# Changing a minibinder against a C2H2-type domain-containing protein

The target, from Microbacteriaceae and possibly one domain of a larger protein: MADPLADFLSGDPQRIWQASWDIIGTRDKNVLEHLRPALPAIERATANIELGGMIFSNRDALVHALDKVQNYRAWKCWCDDYRRLLAFDPTREEERGHVRMLTQDRSGWPVTYECECTICGREFHVDEGEHHARWWQWTPR

The starting binder, 63 residues long: MKKELKEKLKELMKANPKMYSPGPTPKINEKGIDKLHNLFKGFGVSKEEFIKIVFEALDEVQR

Co-folded model of the target and the binder:
């Protein structure tokens, strides 16, 4: 993520889309703090850009990236994001060291997981949905 | 023919992640699906069947 502000301001749908996903996944507080005062400029620069997405709206990624920048607070744990979006695969979050997998239940529908945040110890129940794609609904316990 | 359609869709999806990657919520682009169906109209599948094949292809690519 070289310079997400430049990417958001670029007018290039590919750069904006990639920056949006980079922000959704980031745990770099300095990046979020740098972007927050630029939110009005980012909103103006992206308002009329056709972001595309043939099956899924790419603007949805932008909307949620900017929401994360707006709502970031230094006192909140990064795992607070899990309840806000459906994009966080618990297996990948474990690979990244963000959660510890307590259980998995693949015997029925939905597939479920129990996870513990490695930073704050918060536990989550996760339901894996397969409506149009795989999404994960995280519920704090 | 339906199997051939699915394999062509999977190739397209792998080549163009930005165009076909799932978003952070289950928000679907209905106009885009209509456009894709029209692009592949030569396979002669109904829109209902096309949608089924698209999401089967997407699931296989996501694996």
């Amino acid at each position: 993520m070289a310079d997400p502000l430049a990417d958001f301001l670029s007018g290039d749908p590919q750069r904006i889309w990639q920056a949006s996903w980079d922000i959704i996944g980031t745990r770099d507080k300095n990046v979020l703090e740098h972007l927050r005062p630029a939110l009005p400029a980012i909103e103006r620069a992206t308002a009329n850009i056709e972001l595309g997405g043939m099956i899924f709206s790419n603007r949805d990624a932008l909307v949620h990236a900017l929401d994360k920048v707006q709502n970031y607070r230094a006192w909140k744990c990064w795992c607070d994001d899990y309840r806000r979006l459906l994009a966080f695969d618990p297996t990948r979050e474990e690979e990244r060291g963000h959660v510890r997998m307590l259980t998995q239940d693949r015997s029925g529908w939905p597939v479920t997981y129990e996870c513990e945040c490695t930073i704050c110890g918060r536990e989550f129940h996760v339901d894996e949905g397969e409506h149009h794609a795989r999404w994960w609904q995280w519920t704090p316990r | 023919m339906k199997k051939e359609l699915k394999e062509k869709l999977k190739e397209l999806m792998k080549a163009n992640p930005k165009m076909y990657s799932p978003g952070p919520t289950p928000k679907i682009n209905e106009k885009g699906i209509d456009k894709l169906h029209n692009l592949f109209k030569g396979f002669g599948v109904s829109k209902e069947e096309f949608i089924k094949i698209v999401f089967e292809a997407l699931d296989e690519v996501q694996r």

The site comprised a target loop from L51 to S57, helical residues including W17, W21, D60 and H64, and patches around L86 and H132. The binder met it with a long loop and its second and third helices. All structures were computed, and every verdict on binding is a prediction from a modeled interface, not a measurement.

Each mutant was compared with the baseline, the best design so far. Changed residues always belong to the binder.

## P24→W and G32→I

This pair was predicted to diminish binding sharply, and no reliable complex emerged. Loop residue P24 had nestled among target W21, I24, D60, A61, H64 and L85, where tryptophan may have been too bulky. G32, in helix 2, had only grazed target M54.

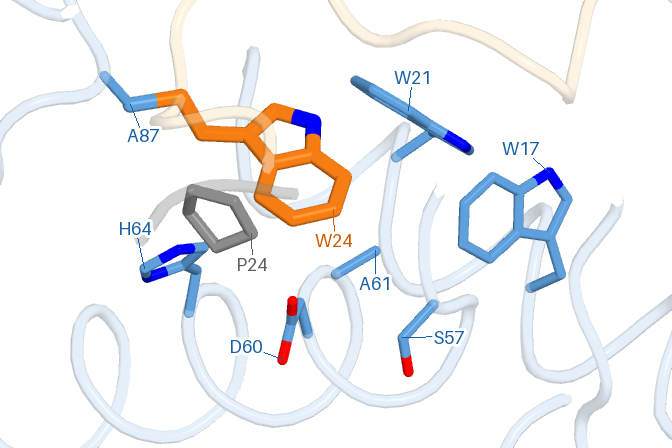
P24→W near target W21, D60 and H64, with the old side chain gray, the new one orange and target residues blue. Dashes in these pictures mark polar contacts in a single prediction; the description keeps to bonds found in a majority of the models.

## L36→N and V54→I

These changes were predicted to diminish binding, leaving the binder's placement uncertain. L36 in helix 2 had rested on target M54, and V54 in helix 3 on target I55. Polar asparagine plausibly suited that greasy surface poorly, though the larger isoleucine could also have contributed.

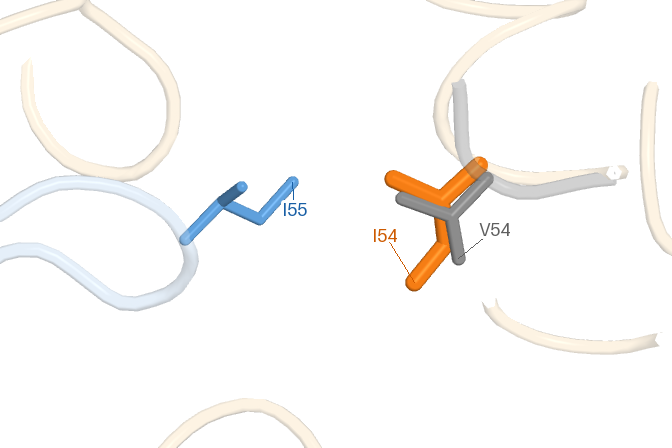
V54→I beside target I55, with the mutant laid onto the earlier design's pose.

## M13→S and K27→I

Predicted binding fell steeply, with no dependable model of the complex. M13 in helix 1 had brushed target I55, while loop residue K27 had lain against target D60. The changes removed hydrophobic bulk and a positive charge beside an acid; either might have mattered.

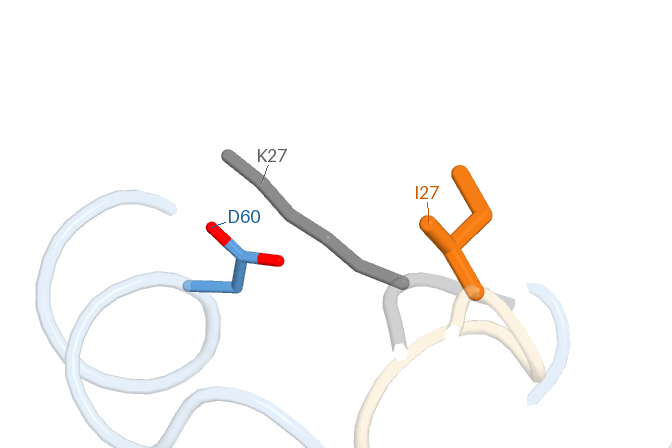
K27→I beside target D60.

## Y20→R, K35→S and D59→E

The triple mutant was predicted to diminish binding and could not be placed reliably. Loop residue Y20 had covered target M54 and I55, unpromising partners for charged arginine. K35 in helix 2 had scarcely reached target M54, and D59 in helix 3 had formed a salt bridge with target R134.

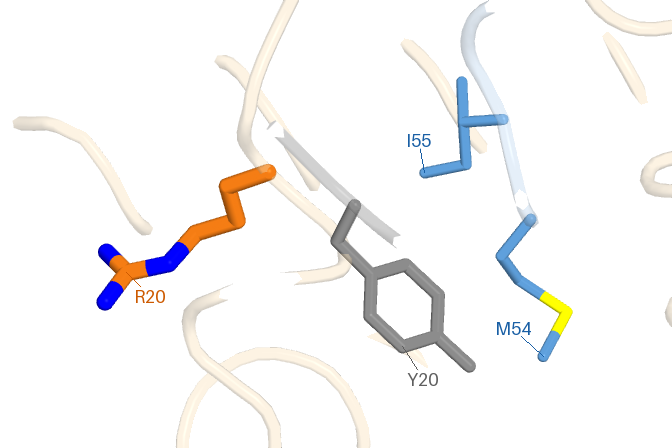
Y20→R beside target M54 and I55.

## K18→L, P22→L and F55→Y

A large loss of binding was predicted, without a trustworthy pose. In the loop, K18 had touched target Q14 and W17, and P22 target F56 and A133. F55 in helix 3 had met target I55 and H132. Losing proline's rigidity or burying a hydroxyl could have been costly.

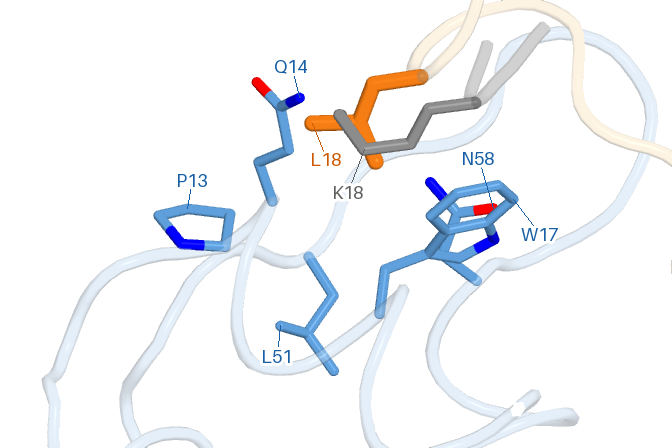
K18→L near target Q14, W17 and N58.

## M13→H and P26→D

Together these were predicted to diminish binding, and the docking became uncertain. Both brought polarity to nonpolar contacts: M13's marginal one with target I55, and loop residue P26's with target L86. Their effects could not be separated.

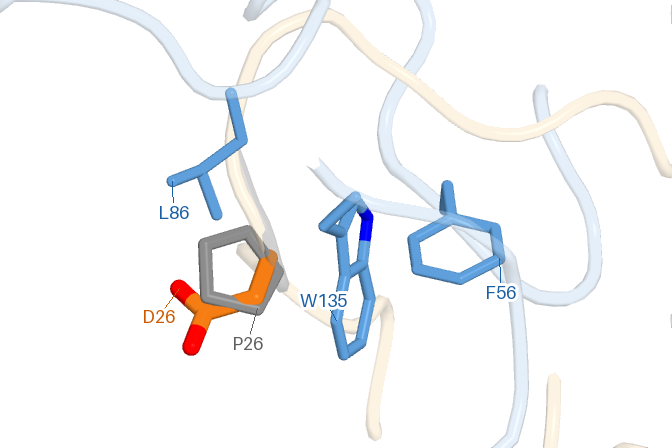
P26→D near target F56, L86 and W135.

## P17→D and P24→W

This mutant was predicted to diminish binding greatly and yielded no convincing complex. Loop residue P17 had hardly touched target W17. A second large loss involving P24→W suggested crowding near target H64, although that change was never tested alone.

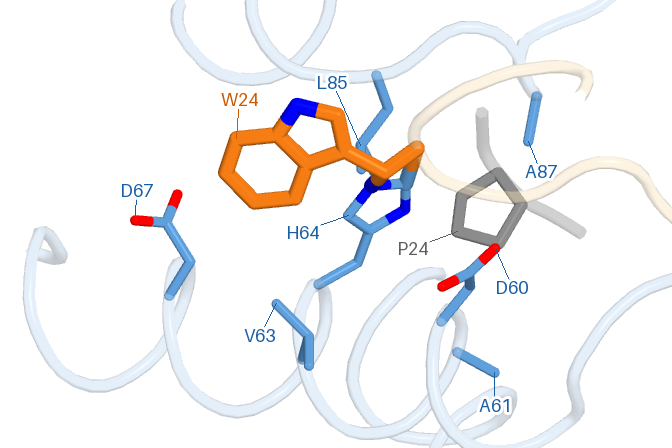
P24→W near target D60, A61, H64 and L85.

## Y20→F and P24→S

Predicted binding was essentially unchanged. F20 kept tyrosine's contacts with target M54 and I55. S24 gave up much of proline's packing and its backbone hydrogen bond to target L86, but hydrogen-bonded to target H64 and the A61 backbone. Binder S21 gained bonds to target W17 and W21, perhaps also compensating.

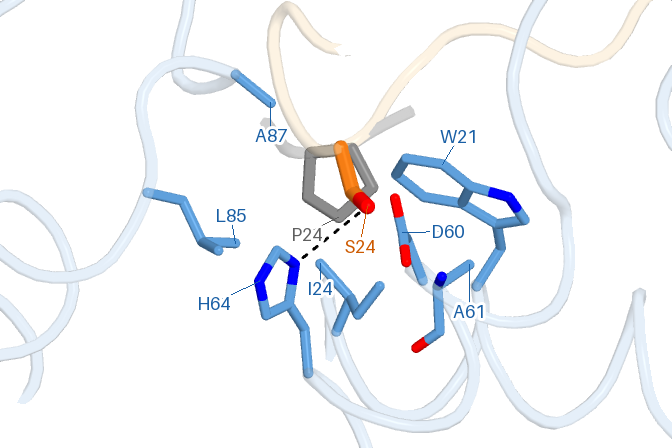
P24→S among target W21, A61 and H64.

## M19→E and P26→D

These loop changes were predicted to boost binding, and the mutant became the baseline. E19 gave up packing against target M54 but kept their backbone pairing, touched target G52 and hydrogen-bonded to the target's G53 backbone. Exposed backbone NH groups can suit a carboxylate. D26 still touched target L86, so aspartate was acceptable there in this combination.

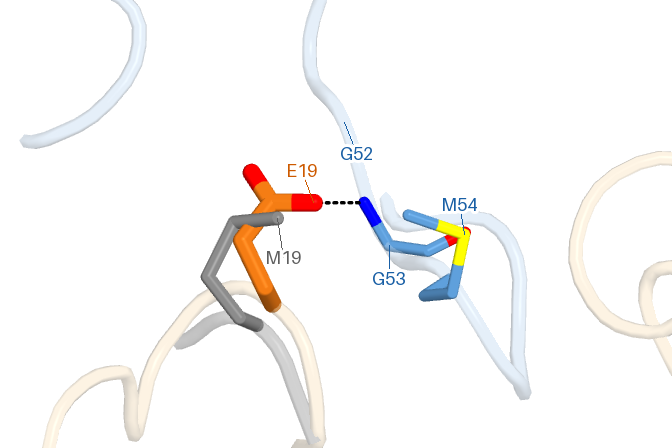
M19→E beside target G52, G53 and M54.

## E19→K, D59→E and R63→N

This combination was predicted to diminish binding. K19 packed against target M54 but lost the bond to target G53, consistent with a preference for an acceptor there. E59 sat near target E130, a like charge. Terminal N63 removed a possible repulsion from target R134, without rescuing the mutant.

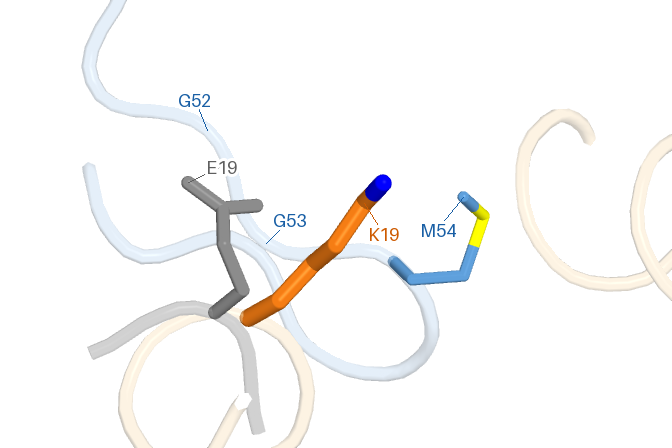
E19→K beside target G52, G53 and M54.

## G23→N and P24→S

A steep drop in binding was predicted, and no pose was credible. G23 had only skimmed target W21 and F56, while P24 had filled its niche by target H64. Because S24 had been tolerated earlier, the loop may have needed glycine's backbone freedom, at least alongside serine.

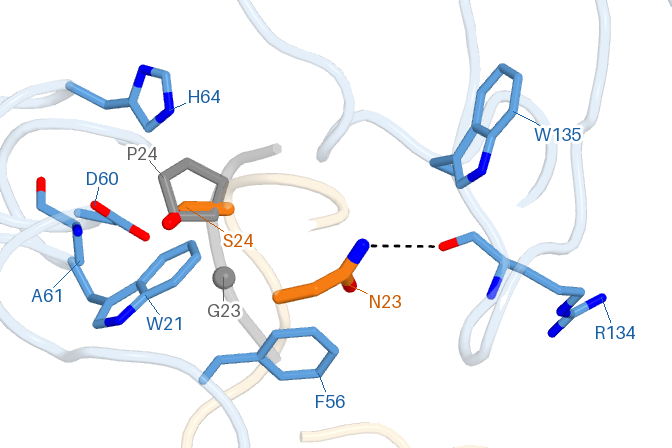
G23→N and P24→S near target W21, F56, D60 and H64.

## K18→F and K27→Y

The two aromatic changes were predicted to boost binding and were carried into a new baseline. F18 kept contacts with target Q14 and W17 and added P13 and G52. Y27 lay against target S57 and D60, where K27 had by then made little contact. Broad rings plausibly covered these surfaces better than flexible lysines.

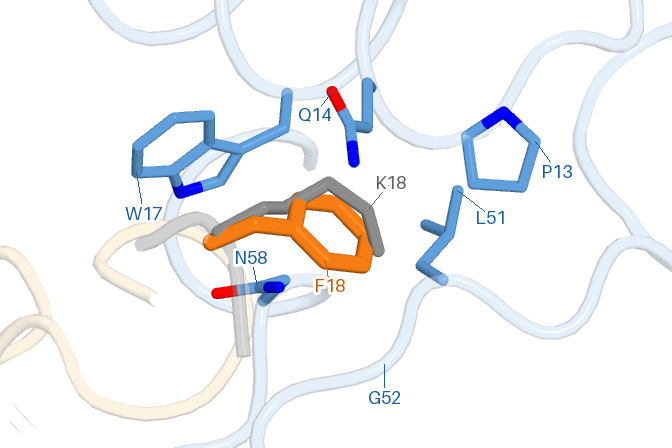
K18→F among target P13, Q14, W17 and G52.

## Y20→F and D59→E

Though conservative, this pair was predicted to diminish binding severely. F20 still covered target M54 and I55, and E59 retained the salt bridge to target R134 while approaching E130. Binder P22 lost target F56 and W135, and binder E19 lost a hydrogen bond to target M54. These shifts did not clearly explain so large a loss.

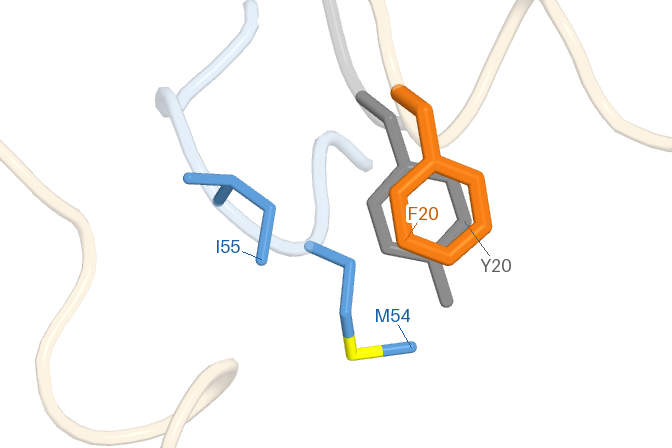
Y20→F beside target M54 and I55.

## M13→F and D59→E

Here the changes were predicted to diminish binding. F13 made fuller contact with target I55, and E59 again bridged to target R134 near the like-charged E130. The binder loop, however, lost its contacts with target W135 and a backbone hydrogen bond to target D60, possibly outweighing the added packing.

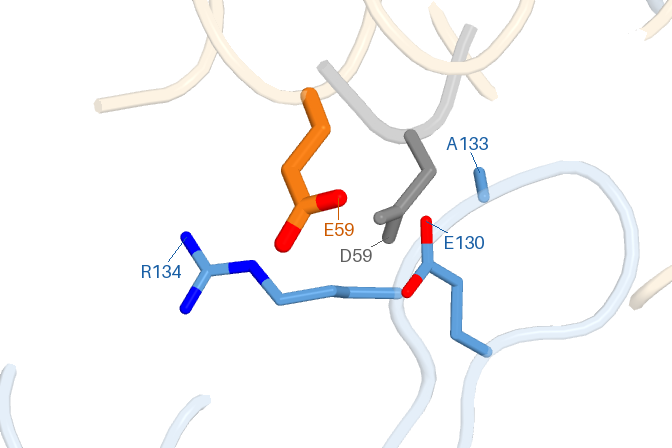
D59→E near target E130, A133 and R134.

## M13→F, L58→I and D59→E

This set was predicted to boost binding, and all three changes entered the baseline. In helix 3, I58 touched target I55 as well as the F56 and A133 that the baseline's leucine had reached. F13 also met target I55, while E59 lay against target E130 without a salt bridge. Only L58→I distinguished this mutant from the previous one, so it made the difference in this background, perhaps because its branched shape seated the helix better.

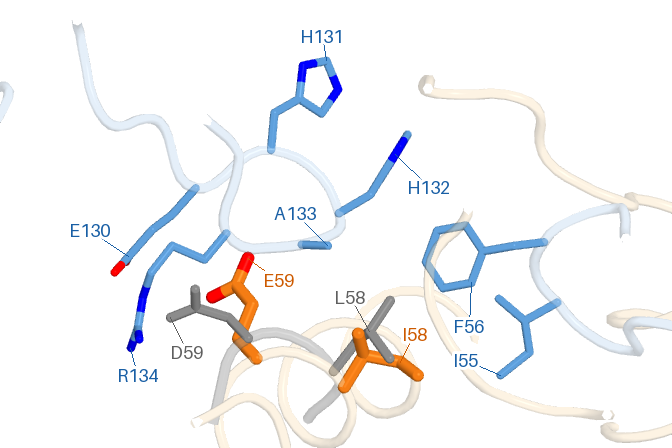
L58→I and D59→E near target I55, F56, E130 and A133.

## F18→V and F55→Y

The pair was predicted to diminish binding markedly, with no well-defined complex. Valine probably could not span target P13, Q14, W17 and G52 as F18 had. Tyrosine added a hydroxyl where F55 had met target I55, F56 and H132, a change now shared by two large losses.

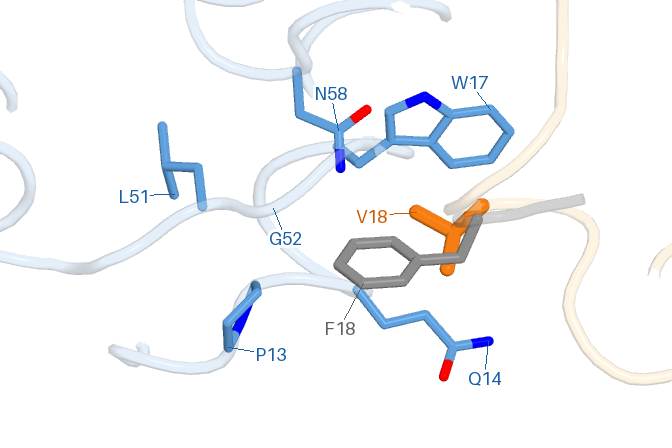
F18→V near target P13, Q14, W17 and G52.

## What the predictions favored

The best design combined M13→F, K18→F, M19→E, P26→D, K27→Y, L58→I and D59→E. It was predicted to bind far better than the start, with a confidently modeled interface.

Its sequence: MKKELKEKLKELFKANPFEYSPGPTDYINEKGIDKLHNLFKGFGVSKEEFIKIVFEAIEEVQR

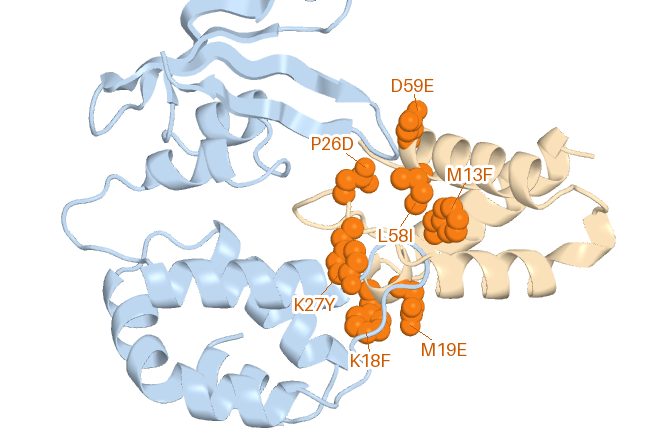
The final complex, with the target pale blue, the binder pale orange and side chains differing from the start as orange spheres.

The predictions favored a hydrophobic cradle for target M54, I55 and F56, built from binder F13, Y20, P22, I28, I33, L36, V54, F55 and I58. Binder E19, Y27 and N29 secured the same target loop through hydrogen bonds to its backbone, with an acid apparently suiting position 19. Aromatic rings at binder positions 18 and 27, favored as a pair, covered the surfaces around target W17 and S57. Binder position 24 suited a compact residue, proline or sometimes serine, while binder T25 and D26 hydrogen-bonded to target D60 and H132, respectively. The salt bridge to target R134 appeared dispensable.

The predictions argued against tryptophan at binder position 24, tyrosine at 55, leucine or valine at 18, replacing G23 or P22, and putting arginine at 20 or asparagine at 36. Each was tested only alongside other changes, so these cautions remained inferences.